The starting design is an antibody Fv directed at a fimbrial subunit from Proteus mirabilis, and it lies across a surface of strands and loops. The structures are modeled, so every effect on binding described here is a prediction.

Target sequence: MTNELRFFFGKNVGINKVDGINYTESVNYTLVCDANLKGWDLGLSIIGPKTQFDEAALQTNIPDLGIHLTQDGKPFKLNERIAISPDSPPVIQAVPVKRPGSTLPEGAFEVSATLLAEYQ

Starting design: VH: EVQLQQSGAELVRPGALVKLSCKASGFTFTDYKIHWVKQRPEQGLELIGWINPKRGYTIYDPKFQDKASITADTSSNTAYLQLSSLTSEDTAVYYCARKRIVDLDYWGQGTTLTVSS VL: DIKMTQSPSSMSASLGESVTITCKASRDIKKFLSWYQQKPWKSPKTLIYYAQFLADGVPSRFSGSGSGQDYSLTISSLESDDTATYYCLQSLSELWTFGSGTKLELK

Here is the predicted structure of the unmutated complex.
């Protein structure tokens, strides 16, 4: 099962407010599971380009700007699988982050990634 | 670190049975599927099959369905490939490899099997 | 059952050149394709996963592209250490399928 995830931040983001907390958004997703495989574990992963400064952050077109991903409040490292229950899917959140010590340019940005769910 | 350590080279006669091993370390064995891959001299890589060590569930390429048996022992973090009714066609290097998400990220060093009369 | 057609089967190239290796799947594999390098007497090593992403420690002169049925690996600024056999692997289906390999030699 694959879904394309798109993250769009079209408003002016206050560059001094990019702190890994401001501009947090929830990721909407739906797992469609085969009822005949009830009780099977699922693996969930997000595939996309990762930043060099945060393994759980999607690399945007702005070198020092990433989109940090969490699952139930814990970092969701890109290109790594987590085990989940289909009856209790994790809450996935996304929040802009910057490379420590950097200065961000103004502007809108967009990045996409693939959400992969598979039976184990 | 992550390692897949395979058993040593085997020289066997036709018709014999052999069991090759692949010992995992540096990761939680039951969290990863293990693939077995055959490579004959001057031929490419062929998937034999894979195992989910946690459930014991296996999948085989149809051409190996009656040739290979893949098992795992979670107490020793070891996957096994058993090959039966050996012929010269089974002479090859056999690799185990760990599935990451869409790729095989760590490979064993390979075990050379020679079937000779 | 998904067939992978890899070409060319072999090639020679000079240091500093660029080469492209292709794989064609018998159906849409939705970027579930990875590329491997195998040097003589060595295990294969992952170069590219999900059609385009570099594995850790792989130089950026390796790049992957493609979608649907058609995928390519490009190696730029060839070095003598790039002498190897290269394989693609589809990972969409439950049973994964390798391409037949491309043997690259540098002169």
């Amino acid at each position: 099962m694959t879904n394309e995830l798109r993250f769009f931040f079209g408003k002016n983001v206050g560059i001094n407010k990019v702190d890994g907390i401001n501009y947090t958004e929830s990721v909407n997703y739906t797992l469609v599971c085969d009822a005949n495989l009830k009780g099977w574990d699922l693996g969930l992963s997000i595939i996309g380009p990762k930043t060099q400064f945060d393994e759980a952050a999607l690399q945007t077109n702005i070198p020092d700007l990433g989109i940090h991903l969490t699952q139930d409040g814990k970092p969701f490292k890109l290109n790594e699988r987590i085990a989940i229950s289909p009856d209790s899917p994790p809450v996935i959140q996304a929040v802009p982050v910057k490379r420590p010590g950097s200065t961000l340019p103004e502007g809108a940005f967009e990045v996409s990634a693939t959400l992969l769910a598979e039976y184990q | 670190e992550v390692q897949l350590q395979q058993s040593g080279a085997e020289l066997v006669r036709p018709g014999a049975l052999v069991k090759l091993s692949c010992k995992a370390s540096g990761f939680t064995f039951t969290d990863y599927k293990i693939h077995w891959v055959k490579q004959r001299p001057e031929q490419g890589l062929e998937l034999i099959g894979w195992i989910n060590p946690k459930r014991g569930y296996t999948i085989y390429d149809p051409k190996f369905q009656d040739k290979a048996s893949i098992t795992a022992d979670t107490s020793s973090n070891t996957a096994y490939l058993q090959l039966s009714s050996l012929t010269s066609e089974d002479t090859a290097v056999y690799y185990c490899a760990r599935k990451r998400i869409v790729d095989l990220d760590y490979w064993g060093q390979g075990t050379t099997l020679t079937v000779s009369s | 059952d998904i067939k992978m057609t890899q070409s060319p089967s072999s090639m020679s190239a000079s240091l500093g050149e660029s080469v492209t290796i292709t794989c064609k799947a018998s159906r849409d594999i939705k970027k579930f394709l990875s590329w491997y390098q195998q040097k003589p007497w060595k295990s294969p090593k992952t170069l590219i996963y999900y059609a385009q992403f570099l594995a850790d420690g792989v130089p950026s002169r390796f790049s992957g592209s493609g979608s649907g049925q058609d995928y390519s690996l490009t190696i730029s600024s060839l070095e003598s250490d790039d002498t190897a056999t290269y394989y693609c692997l589809q990972s969409l289906s439950e049973l994964w399928t390798f391409g037949s390999g491309t043997k690259l030699e540098l002169k």

Numbering is sequential along each chain. Binder residues are marked HC (heavy chain) or LC (light chain), and unmarked residues belong to the target. HC CDR-H2 sits by W40, D41 and Q120, while CDR-H3 reaches I47, N79, R81 and E118. The light chain covers I47 to K50, along with T2, N79, T114 and L116. Each round modifies the reference, the best design so far.

Round 1 makes HC K99→D + HC V102→G in CDR-H3. The lysine forms a salt bridge with E118, and the valine grazes I47 and L116. For this binder, the pair is predicted to hinder binding and is dropped. HC D99 pairs with R81 instead, HC G102 only brushes R81, and neighboring hydrogen bonds disappear. Losing the E118 bridge may be costly, though glycine could also loosen the loop.

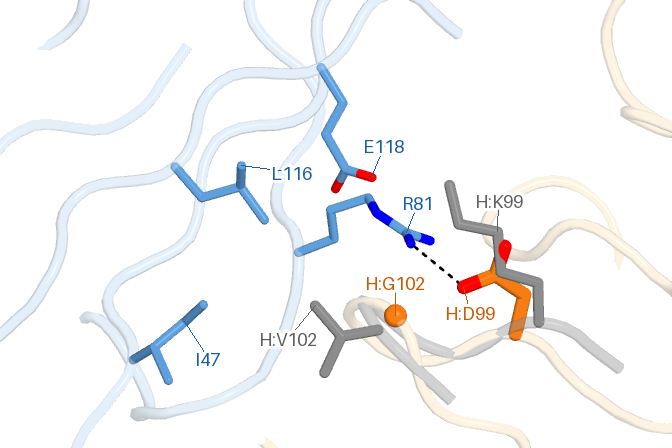
HC K99→D + HC V102→G near I47, R81, L116 and E118, with old side chains in gray, new ones in orange and target residues in blue. In every panel, a dashed line is a polar contact in that particular model; some don't hold up in repeat predictions, and the text doesn't count them.

Round 2 tries HC Y57→K, replacing a CDR-H2 ring that rests on W40. One would expect this variant to bind about as tightly as the reference, which stays. The lysine finds no steady partner, suggesting that the ring contributes little.

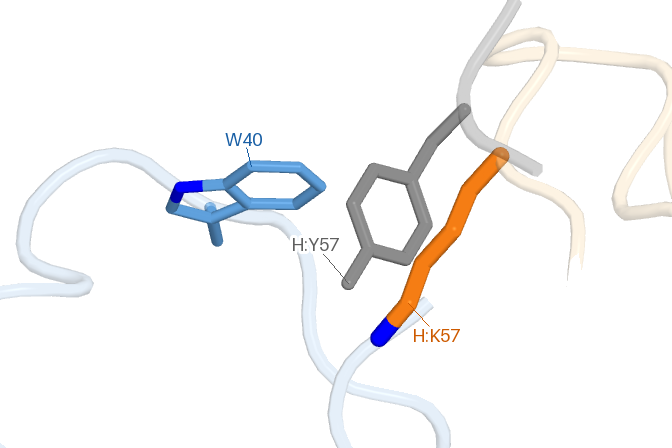
HC Y57→K beside W40.

Round 3 combines HC N52→Q + LC Y49→S. The asparagine hydrogen-bonds to the Q120 backbone, and the framework tyrosine both lies against N79 and hydrogen-bonds to it. Our model estimates little change in binding, so neither is kept. HC Q52 preserves the backbone bond and packs against W40 and Q120, while LC S49 loses touch with the target. A gain and a loss may be canceling.

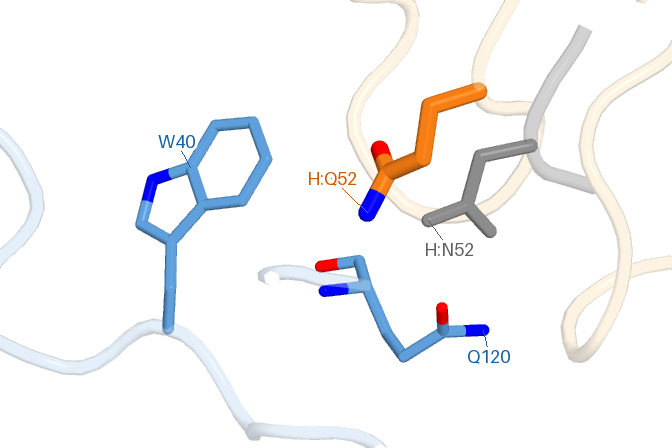
HC N52→Q with W40 and Q120.

Round 4 brings HC R55→I + LC D56→E, where the arginine leans on W40 and the aspartate pairs with K50. If these go ahead, the reference should remain the better binder, so it is retained. HC I55 still meets W40, but LC E56 misses K50. The bridge may depend on side-chain length, although the lost arginine could matter too.

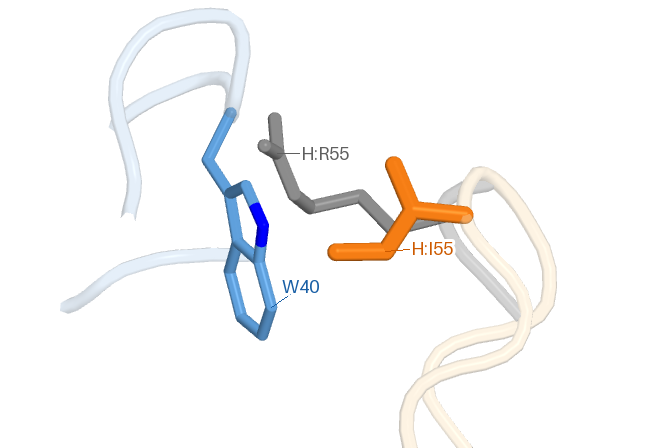
HC R55→I beside W40, with the old binder laid onto the new pose.

Round 5 makes HC Y57→K + LC Y49→F, altering the tyrosines on W40 and N79, respectively. When both are applied, binding should strengthen, and this becomes the reference. HC K57 skims W40, while LC F49 stays against N79 without the hydrogen bond. Since the lysine alone was neutral, the gain probably depends on the phenylalanine. The hydroxyl's bond may not have repaid the cost of shedding water.

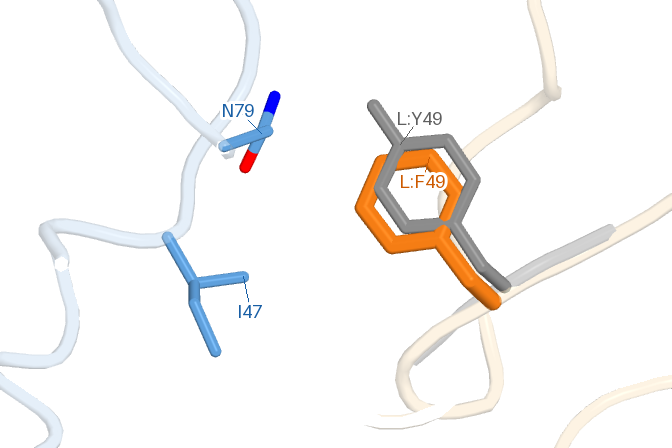
LC Y49→F next to I47 and N79.

Round 6 tests HC N52→K + LC L92→R. The asparagine bonds to the Q120 backbone, and the CDR-L3 leucine has no lasting contact. The pair likely makes the binder neither tighter nor looser, and is not kept. HC K52 maintains the bond and packs on Q120, while LC R92 remains unengaged. Another hydrogen-bond donor can apparently stand in for the asparagine.

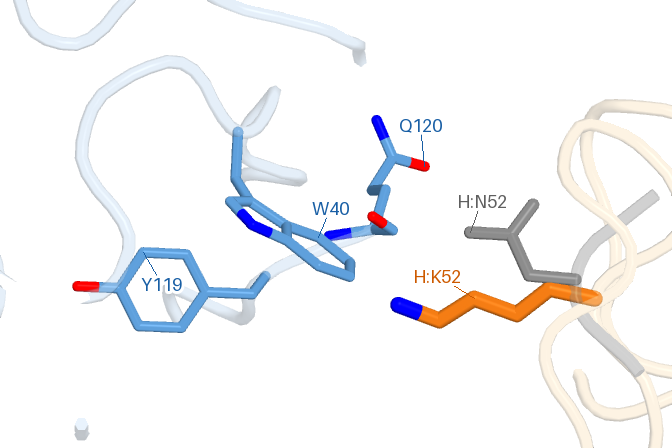
HC N52→K among W40, Y119 and Q120.

Round 7 introduces HC K33→I in CDR-H1, where the lysine now only grazes Y119 and Q120. For this binder, the substitution is predicted to help binding, and it joins the reference. Isoleucine packs against Q120, plausibly fitting better than a flexible, charged chain with no salt bridge. Nearby, HC N52 and HC R55 engage D41 as HC K54 releases it.

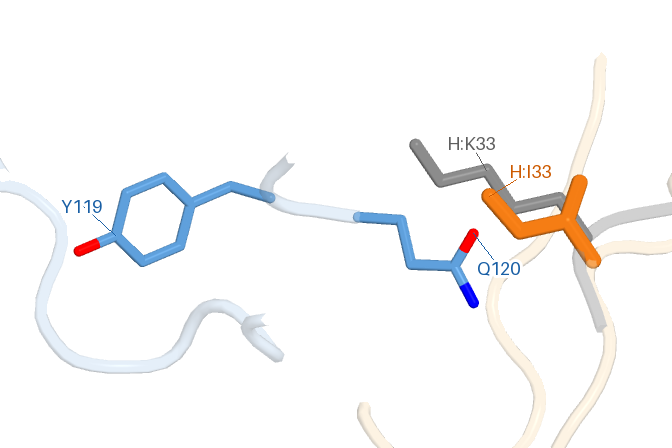
HC K33→I beside Y119 and Q120.

Round 8 pairs HC K99→E + LC F53→Y. The lysine bridges to E118, and the CDR-L2 phenylalanine covers I47, G48 and P49. One would expect weaker binding than the reference, which stands. LC Y53 covers the same patch, but HC E99 turns to R81, echoing round 1. That pairing seems a poor trade for E118, though the added hydroxyl may share the blame.

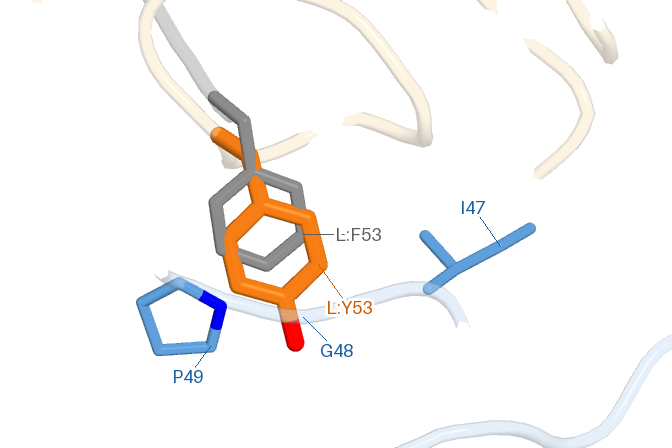
LC F53→Y over I47, G48 and P49.

Round 9 makes HC D31→G + LC E94→D. The aspartate brushes R81 and Q120, and the glutamate brushes W40. Our model estimates about the same binding, leaving the reference in place. HC G31 remains a marginal contact and LC D94 has no steady one, so both positions appear peripheral.

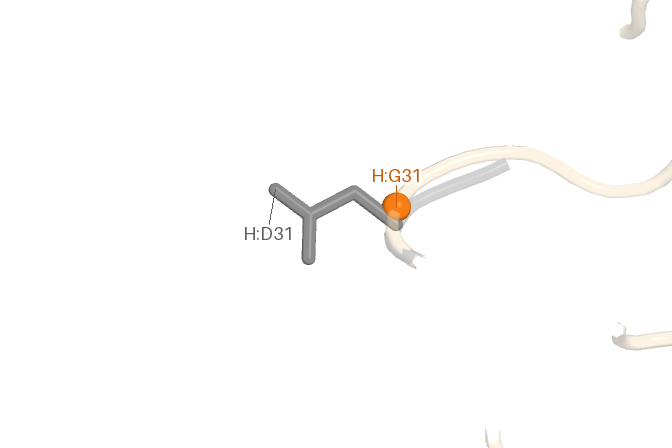
HC D31→G, with no target residue close enough to be drawn.

Round 10 tries HC N52→I + LC F32→Y. The asparagine bonds to D41 and the Q120 backbone, and the CDR-L1 phenylalanine rests on T2 and L116. If these go ahead, the reference is expected to be by far the better binder, so it stays. HC I52 packs on W40 but forms neither bond, and LC Y32 retains only L116. Lost hydrogen bonding is a plausible cause, inseparable here from the tyrosine's effect.

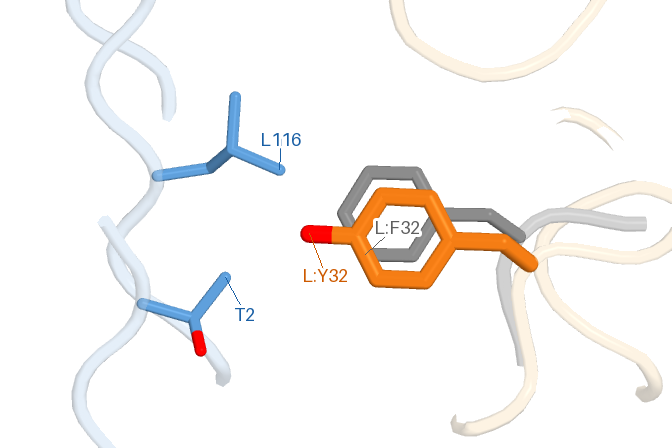
LC F32→Y near T2 and L116.

Round 11 combines HC D103→E + LC F53→L. The aspartate has no steady target contact, while the ring spans I47, G48 and P49. When both are applied, binding should tighten, and both enter the reference. HC E103 stays unengaged, LC L53 covers just G48 and P49, and HC R55 gains contact with G39. These contacts do not clearly explain the gain or show which substitution supplies it.

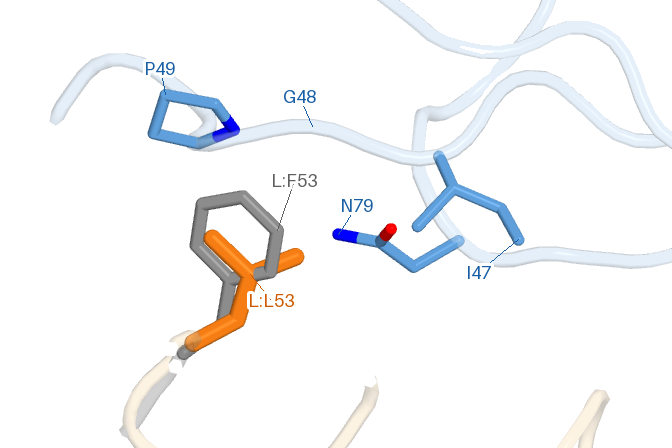
LC F53→L near I47, G48, P49 and N79.

Round 12 brings HC I101→S + LC L53→P. The isoleucine nestles among I47, N79, E80 and R81, and the leucine lies on G48 and P49. The pair likely makes a much looser binder and is discarded. HC S101 hydrogen-bonds to S45 but gives up the packing, and LC P53 scarcely reaches its patch. Both sites lose nonpolar contact, which a hydrogen bond probably cannot replace.

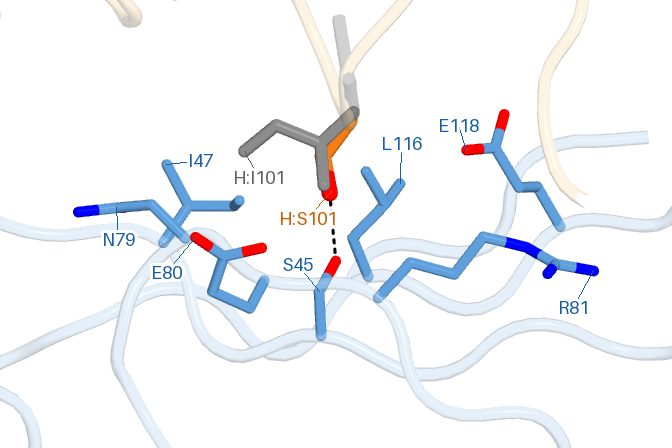
HC I101→S amid S45, I47, N79, E80 and R81.

Round 13 makes HC N52→E + HC I101→N, changing the hydrogen-bond partner of D41 and the isoleucine among I47, N79, E80 and R81. For this binder, the pair is predicted to hinder binding severely, and the reference holds. HC E52 packs on Q120 but loses the bond to D41, which it may repel. HC N101 bonds to S45 and the N79 backbone, yet packs only on I47. Again polar bonds seem not to replace bulk, though either substitution could dominate.

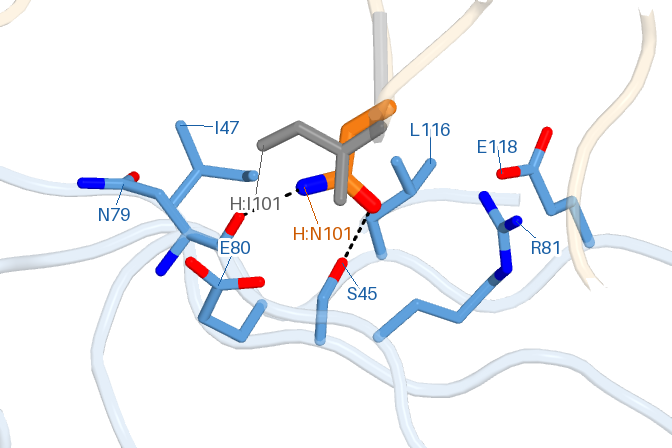
HC I101→N amid S45, I47, N79, E80 and R81.

Round 14 tests HC K57→L + LC F49→I, whose current residues lie against W40 and N79, respectively. One would expect far weaker binding than the reference, so neither is adopted. HC L57 still meets W40, but LC I49 loses N79, and contacts shift around CDR-H2. The missing ring is only a partial explanation, since serine there was tolerated alongside another substitution in round 3.

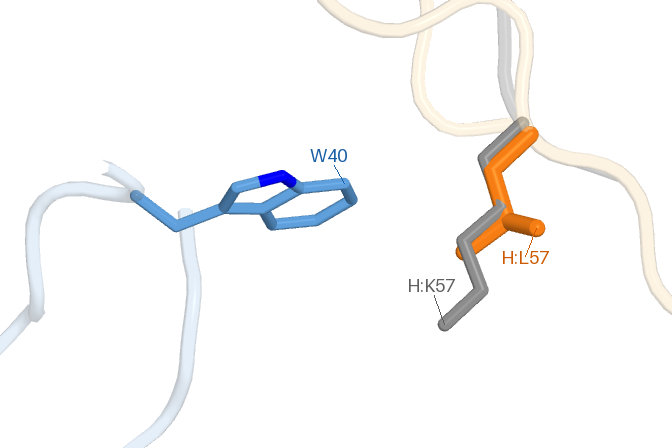
HC K57→L beside W40, with the old binder laid onto the new pose.

The best design overall comes from round 11. It carries HC K33→I + HC Y57→K + HC D103→E + LC Y49→F + LC F53→L and is predicted to bind far better than the start, with a confidently modeled interface.

Final design: VH: EVQLQQSGAELVRPGALVKLSCKASGFTFTDYIIHWVKQRPEQGLELIGWINPKRGKTIYDPKFQDKASITADTSSNTAYLQLSSLTSEDTAVYYCARKRIVELDYWGQGTTLTVSS VL: DIKMTQSPSSMSASLGESVTITCKASRDIKKFLSWYQQKPWKSPKTLIFYAQLLADGVPSRFSGSGSGQDYSLTISSLESDDTATYYCLQSLSELWTFGSGTKLELK

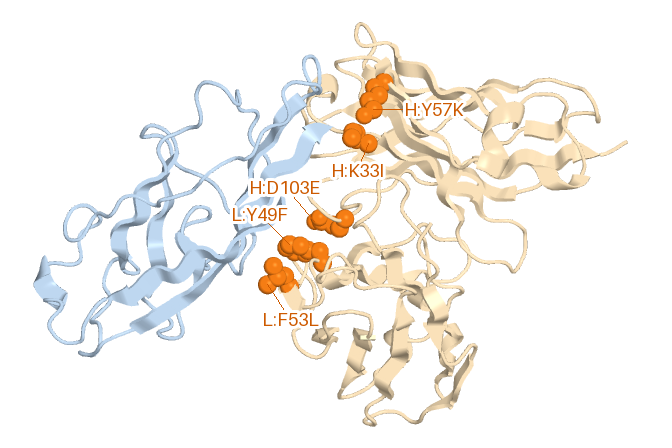
The whole final complex, with the target in pale blue, the binder in pale orange and side chains that differ from the start as orange spheres.

For this target, the predictions favor nonpolar packing flanked by well-placed polar partners. The packing comes from HC I101 among I47 and N79 to R81, HC I33 on Q120, LC F49 on N79, LC L53 on G48 and P49, and LC F32 on T2 and L116. Around these, the models favor a positive HC 99 for E118, a hydrogen-bond donor at HC 52 near D41 and Q120, and a short acid at LC 56 for K50. HC R55 on G39 and D41, HC R100 on N79 and E80, and LC Y50 on I47 and T114 complete the interface, though their separate contributions are untested.

The predictions disfavor acids at HC 99, small polar residues at HC 101, and isoleucine or glutamate at HC 52. They also caution against proline at LC 53 and isoleucine at LC 49. Each of these warnings rests on paired substitutions, so it is firmest where a similar change recurs with different partners, as at HC 99 and HC 101.